Side-chain swaps in a minibinder against a LytTR family transcriptional regulator

The starting design was an 84-residue minibinder that laid two helices across the strands and loops of a LytTR family transcriptional regulator from Flavobacteriaceae.

Target sequence: MKPISANVAKHKTLPQDTKQQLEVFNGKKNLFVKHSEIAIIYLSENIVWIQTLDYQKLHTNQSLAKLTDVLSPKHFFRLNRQVITSRKIVKGYSRLDYQKLEVLINDDFSSGLNLIVSKYNSPSFKKWLTNSS

Starting binder: DEEDEEEYERLQEKYLDKASRQYNRARRNLKRNMRKSKSGKGRRAARKAFQRADNRTEREFKRNMRRLRRRIRRQQRRRRRRQQ

A model of the two together, with the target as the first chain:
Amino acid sequence: MKPISANVAKHKTLPQDTKQQLEVFNGKKNLFVKHSEIAIIYLSENIVWIQTLDYQKLHTNQSLAKLTDVLSPKHFFRLNRQVITSRKIVKGYSRLDYQKLEVLINDDFSSGLNLIVSKYNSPSFKKWLTNSS
Amino acid sequence: DEEDEEEYERLQEKYLDKASRQYNRARRNLKRNMRKSKSGKGRRAARKAFQRADNRTEREFKRNMRRLRRRIRRQQRRRRRRQQ
């Protein structure tokens, strides 16, 4: 048993998304996007890409692991090693063999992405998806 | 080798910038086509055209990055052989 839950609870009263913004790049431009504007984040060719709800495609120097730490788990879920989705674009899921799930998202963002949730993470994803708060 | 790292980063930035410009063009086309469309079928067609353009941009970016990595790897092998 770790005392980390008490520290997380106190840290959680000041949510990570109060910073509200993430530094990103669009070609030569350094920009900032609000966490609320992020639709999906994915890793491709060792680049962390971010697509926004208004269809911008940007990249960041932050890892998916770091982004998982700073993005609100209420609004974001890491599907696998390659993809973090926002709640806003998730439509549901299909059940696959071996108790995996394929996440269904808004078609505008699903081009070529690995949207598979492992057997191990499927219960957590379902719980996250049905949490309406 | 720092020279190889600088070359890799410079060319990667070039390819990212190109992909960004191509993507931004596709996004502008989508916005225009959505505005022109008077039907749901027309809007769906516009979104599909956008996805096709995005797929082409992604394939080109991947090809360029793979080619870049091969080029750098060859240069590193040649330098090691000459230093032997």
């Amino acid at each position: 048993m770790k005392p980390i839950s008490a520290n997380v609870a106190k840290h959680k009263t000041l949510p990570q998304d109060t910073k509200q913004q993430l530094e990103v790049f669009n070609g030569k431009k350094n920009l900032f996007v609000k966490h609320s504007e992020i639709a999906i984040i994915y890793l491709s060719e060792n680049i962390v890409w971010i697509q926004t709800l208004d269809y911008q495609k940007l990249h960041t120097n932050q890892s998916l692991a770091k982004l998982t730490d700073v993005l609100s788990p209420k609004h974001f879920f890491r599907l696998n090693r390659q993809v973090i989705t926002s709640r806003k674009i998730v439509k549901g899921y299909s059940r696959l063999d071996y108790q995996k799930l394929e996440v269904l998202i808004n078609d505008d963002f699903s081009s070529g992405l690995n949207l598979i949730v492992s057997k191990y993470n499927s219960p957590s994803f379902k719980k996250w998806l049905t949490n309406s708060s | 080798d720092e020279e190889d790292e600088e070359e890799y980063e410079r060319l990667q930035e070039k390819y990212l910038d190109k992909a960004s410009r191509q993507y931004n063009r596709a996004r502008r086309n989508l916005k225009r086509n959505m505005r022109k469309s008077k039907s749901g079928k027309g809007r769906r067609a516009a979104r599909k055209a956008f996805q096709r353009a995005d797929n082409r941009t992604e394939r080109e970016f991947k090809r360029n990055m793979r080619r870049l990595r091969r080029r750098i790897r060859r240069q590193q092998r040649r330098r090691r052989r000459r230093q032997q």

On helix 1, Leu16 rested against target Ile47, Trp49 and His59, while Tyr23 and Arg27 covered target residues 54 to 57. Helix 2 set Phe61 against target Glu45 and Trp49 and formed salt bridges to target Glu45, Lys57 and Asp108. All structures and outcomes here came from computed predictions, not from binding measurements.

The first variant, Leu16Val, shortened the binder side chain lying against target Ile47, Trp49 and His59. It was a far better predicted binder and became the parent sequence. Valine kept all three partners, while binder Gln12 reached target Ile47 and binder Phe61 reached target Ser44. Binder Arg27 moved its hydrogen bond from the backbone of target Asp54 to that of Asp108. The smaller residue may have let the helices settle more favorably, despite some lost contacts.

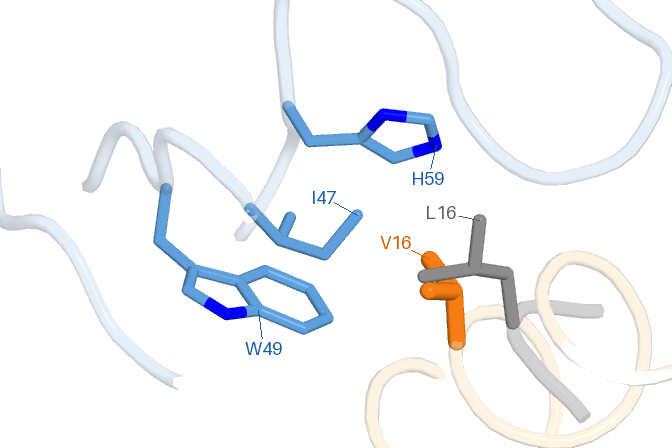
Leu16Val beside target Ile47, Trp49 and His59, with the old side chain gray, the new one orange and target residues blue. Here and below, any dashes link polar atoms that lie close in one sampled model; only those that persist from model to model count as bonds in the text.

Ser20Gln lengthened a helix 1 residue that grazed target Asn26, Trp49 and Lys57. Expected affinity was essentially unchanged, and the swap was not kept. Glutamine hydrogen-bonded to the target backbone at Phe25, Gly27 and Lys57 and leaned on Trp49. The cost of ordering and desolvating a flexible polar chain may have offset those gains.

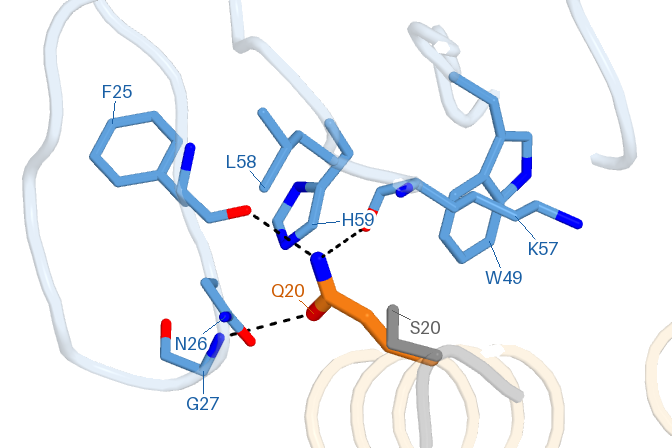
Ser20Gln with target Phe25, Gly27, Trp49, Lys57 and their neighbors.

Glu13Trp put a large aromatic group on helix 1, where glutamate had just reached target Lys28. The swap was predicted to destabilize the complex and was dropped. Tryptophan only skimmed target Phe25, Gly27 and His59, so it probably gave up a favorable charge near the lysine without becoming buried in return.

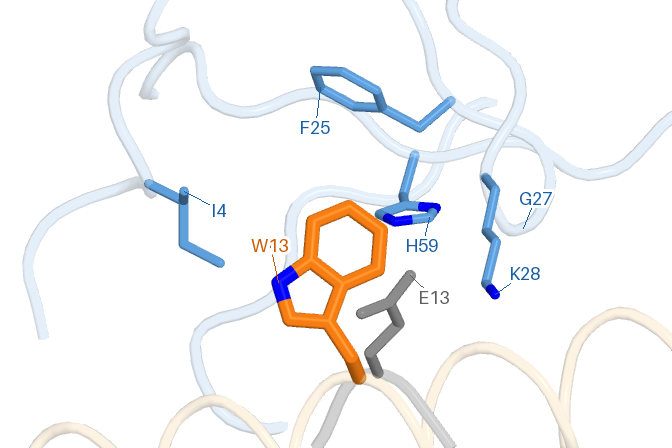
Glu13Trp near target Phe25, Gly27, Lys28 and His59.

On helix 2, Arg47His replaced the salt-bridge partner of target Asp108. This variant was a comparable predicted binder, so the parent sequence stood. Histidine made only glancing contact with the aspartate, suggesting that the ion pair contributed little.

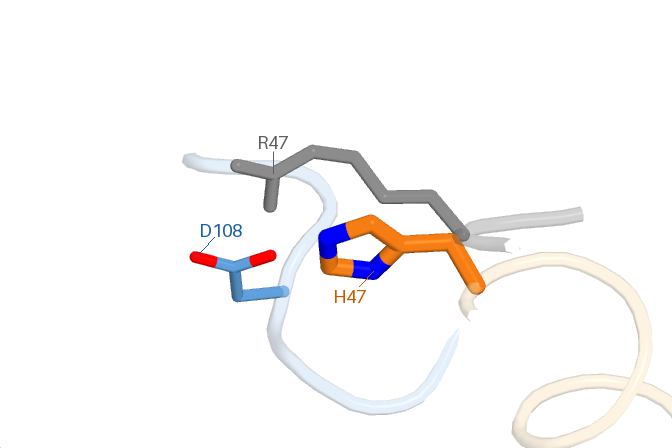
Arg47His opposite target Asp108.

Asn55Leu exchanged a helix 2 amide, hydrogen-bonded to target Ser111, for a hydrocarbon of similar size. Predicted stability held level, and asparagine stayed. Leucine brushed target Ser111 and Gly112, while binder Asp54 gained a hydrogen bond to the backbone of that serine, which may have compensated.

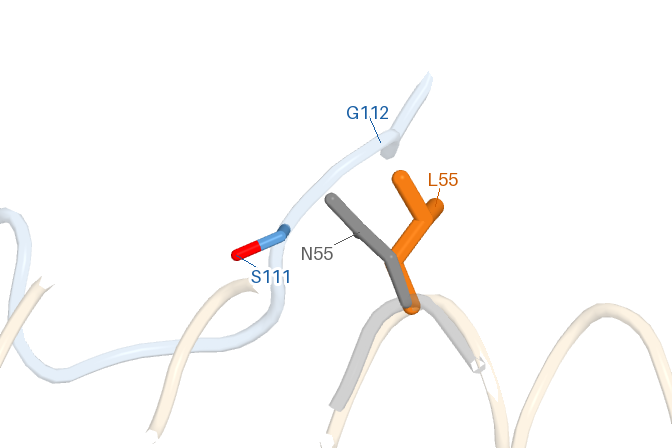
Asn55Leu beside target Ser111 and Gly112.

Asp17Gly removed a helix 1 side chain in light contact with target Gly27. It was expected to reduce affinity and was discarded. Glycine lay loosely by target Asn26 and Gly27, and binder Arg66 added packing against target Glu45. These contacts did not explain the decline, though glycine's flexibility may have weakened the helix.

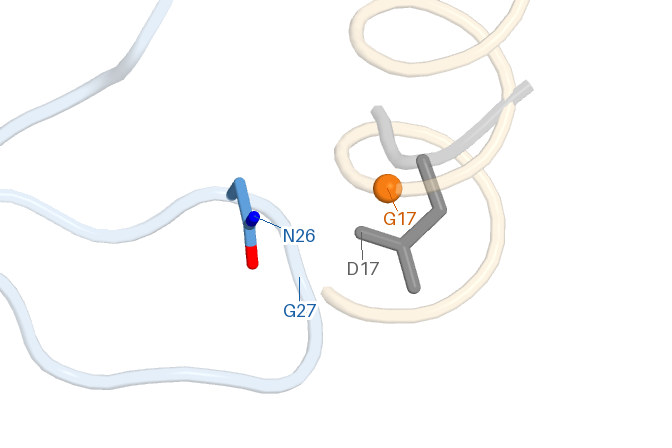
Asp17Gly near target Asn26 and Gly27.

Ser20Pro placed a rigid ring where serine had lightly met target Asn26, Trp49 and Lys57. The complex was predicted to be about as stable as before, and the parent sequence was retained. Proline rested on target Trp49, while binder Gln12 lost its contact with target Ile47. The new packing may have balanced that loss and any helical strain.

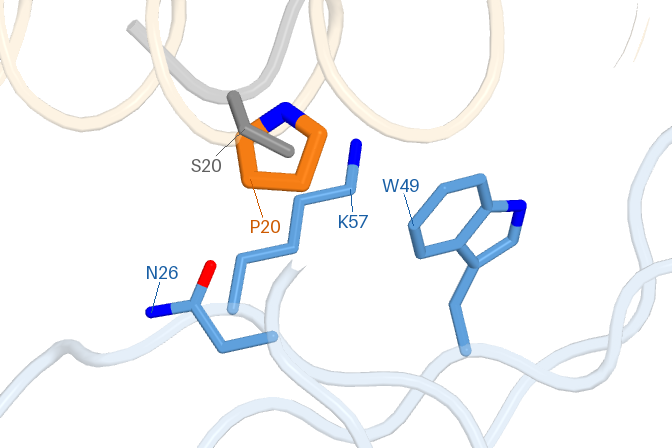
Ser20Pro with target Asn26, Trp49 and Lys57.

Val16Phe enlarged the binder residue seated on target Ile47, Trp49 and His59. The result was a far poorer predicted binder and was rejected. No reliable binding arrangement emerged, so new contacts could not be assigned. The order of preference, valine over leucine over phenylalanine, suggested that space here was limited.

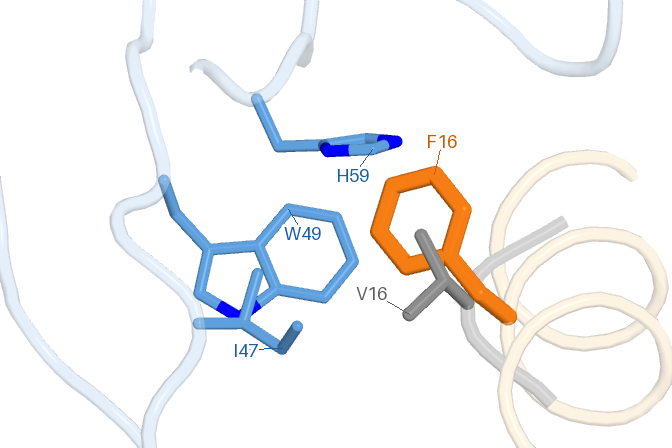
Val16Phe laid onto the parent's pose, with target Ile47, Trp49 and His59.

Phe61Met substituted a flexible chain for the helix 2 ring that covered target Ser44, Glu45, Ile47 and Trp49. It was predicted to destabilize the complex severely and was set aside. Methionine scarcely reached target Ile47 and Trp49, and binder Arg66 lost its salt bridge to target Glu45. Hydrophobicity alone apparently could not replace a broad, flat ring.

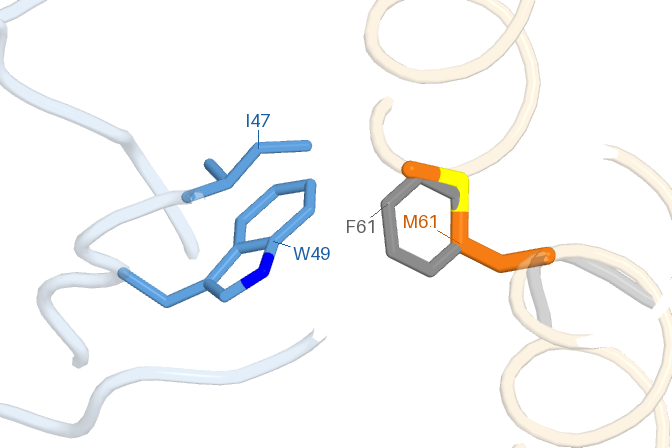
Phe61Met near target Ile47 and Trp49, with the old binder laid onto the new pose.

Phe61Gln put a polar amide in place of the same ring over target Ser44, Glu45, Ile47 and Trp49. Expected affinity fell sharply, and phenylalanine remained. The binder could not be placed with confidence. Like methionine, glutamine lacks an aromatic face, and it would probably also be costly to bury against nonpolar side chains.

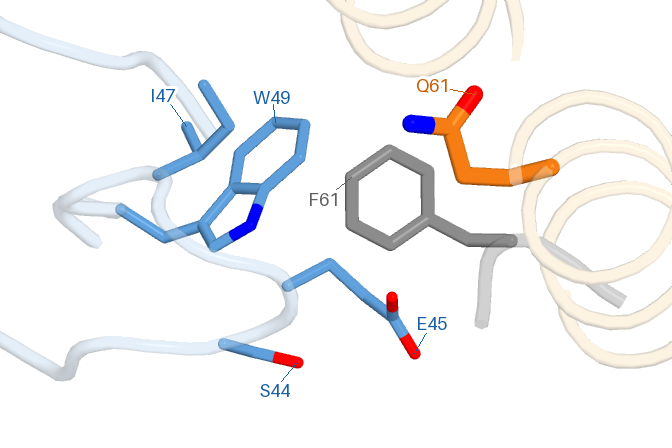
Phe61Gln with target Ser44, Glu45, Ile47 and Trp49.

Arg27His altered a helix 1 residue that lay against target Tyr55 and hydrogen-bonded to the backbone of target Asp108. The swap was expected to enhance affinity and joined Leu16Val in the parent sequence. Histidine bonded to the backbone of target Asp54 and nestled against Tyr55 and Gln56. Binder Tyr23, Asn24 and Leu30 gained contacts with target Trp49, Asn26 and Tyr55, respectively, although binder Val16 lost its packing with Trp49. The compact ring plausibly let this part of the helix fit the strands more closely.

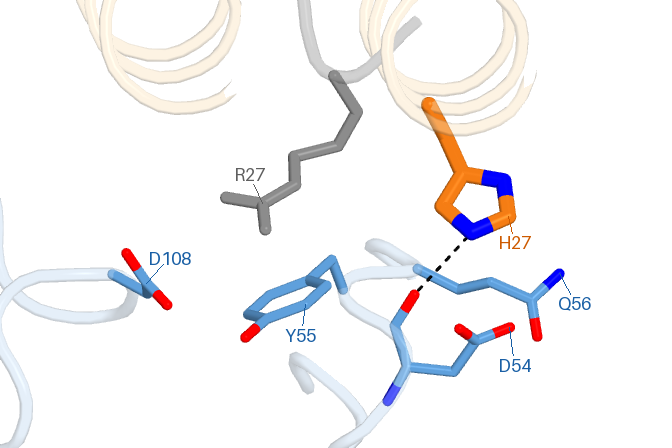
Arg27His among target Asp54, Tyr55, Gln56 and Asp108.

Phe50Tyr added a hydroxyl to a helix 2 ring resting on target Tyr55. It gave an equivalent predicted binder and was not adopted. Tyrosine preserved the packing and hydrogen-bonded to target Gln51 and the Tyr55 backbone, but binder Glu58 lost its bond to target Tyr42. The polar gains and losses may have cancelled.

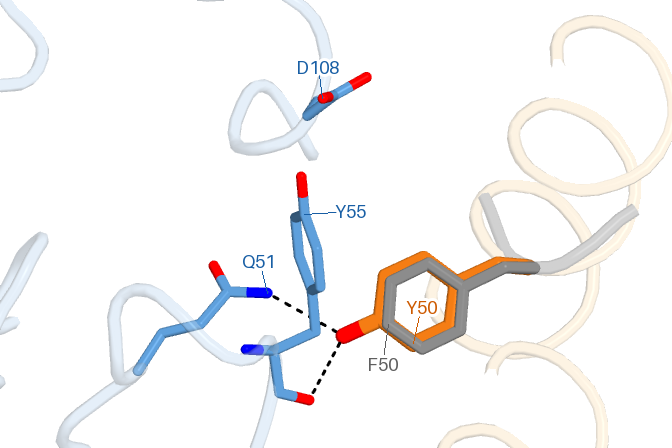
Phe50Tyr with target Gln51, Tyr55 and Asp108.

Ser20Val introduced a branched nonpolar group where serine now skirted target Asn26, Gly27, Trp49 and His59. Predicted affinity hardly moved, leaving the parent sequence in place. Valine pressed against the first three, but binder Ala19 lost its contact with target Trp49, so one patch of packing seemed to replace another.

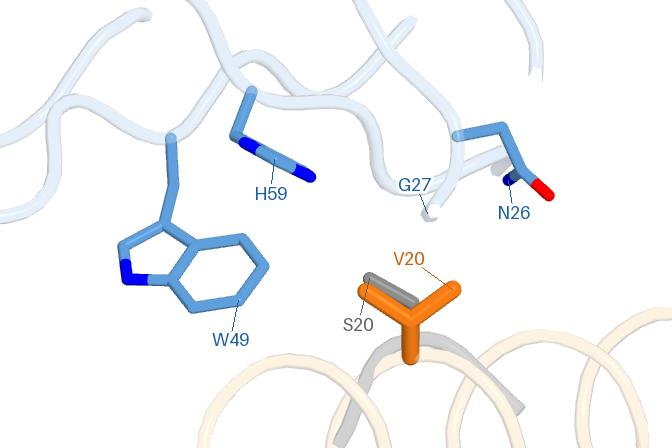
Ser20Val beside target Asn26, Gly27, Trp49 and His59.

Asp54Pro replaced the binder's helix 2 carboxylate that paired with target Lys57. This swap was predicted to destabilize the complex greatly and was not carried forward. Proline met target Ser110 instead, and helix 1 contacts rearranged, with binder Tyr23, Asn24 and His27 losing target Trp49, Asn26 and Gln56, respectively. Either the missing salt bridge or a distorted helix could have been responsible.

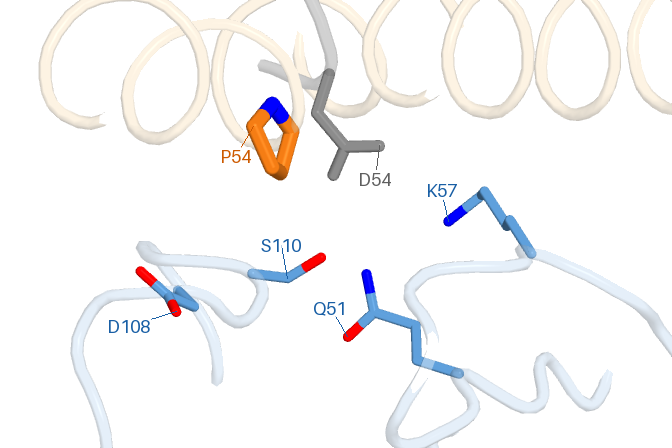
Binder Asp54Pro near target Gln51, Lys57, Asp108 and Ser110.

Gln22Lys added positive charge at a helix 1 position with no persistent target partner. It was neutral for expected affinity and was left out. Lysine likewise found no partner, which probably explained the indifference, although binder Ala19 slipped off target Trp49.

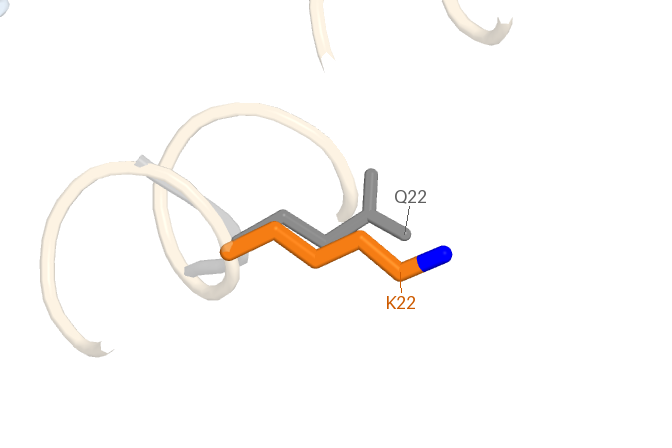
Gln22Lys, with no target residue close enough to draw.

Glu58Met made a nonpolar residue of the helix 2 glutamate that hydrogen-bonded to target Tyr42 and Ser44. The variant was neither a better nor a poorer predicted binder, and glutamate was kept. Methionine only grazed target Tyr42, Ser111 and Leu113, implying that the original bonds offered little advantage over bonds to water.

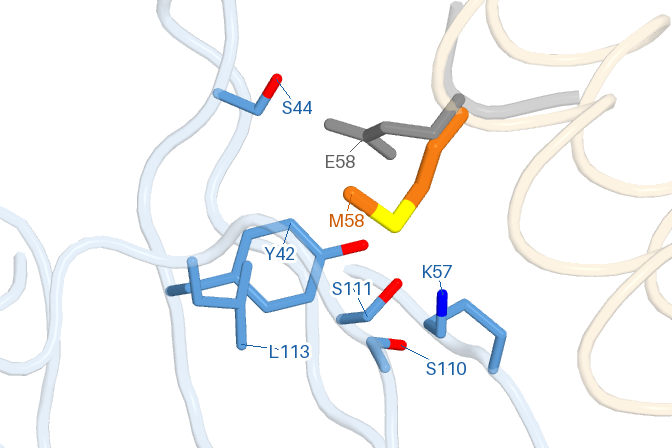
Glu58Met with target Tyr42, Ser44, Ser111, Leu113 and nearby residues.

The best design overall was Leu16Val + Arg27His, a far better predicted binder than the starting design, with a confidently modelled interface.

Final binder: DEEDEEEYERLQEKYVDKASRQYNRAHRNLKRNMRKSKSGKGRRAARKAFQRADNRTEREFKRNMRRLRRRIRRQQRRRRRRQQ

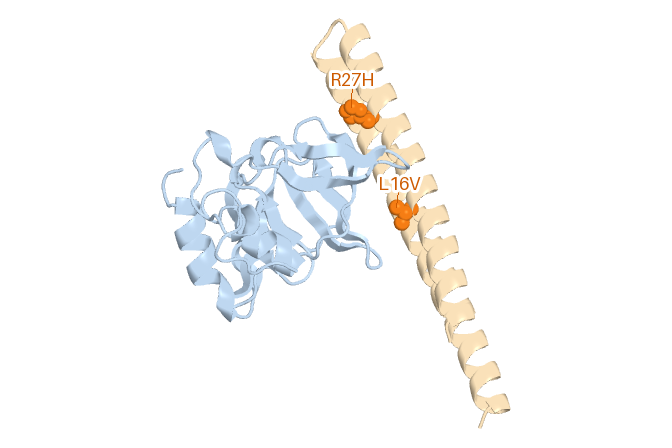
The final complex, with the target pale blue, the binder pale orange and binder Val16 and His27 as orange spheres.

Taken together, the predictions favored a binder that covered the target's Ile47 and Trp49 patch with a small branched residue at position 16 and an aromatic ring at position 61. They also preferred histidine at binder position 27, against target Tyr55 and Gln56, and aspartate over proline at binder position 54, facing target Lys57. Binder positions 20, 22, 47, 50, 55 and 58 tolerated the swaps tried, and extra hydrogen bonds there brought no predicted gain. The changes to avoid were bulk at 16, loss of the ring at 61, proline at 54 and, less severely, tryptophan at 13 or glycine at 17.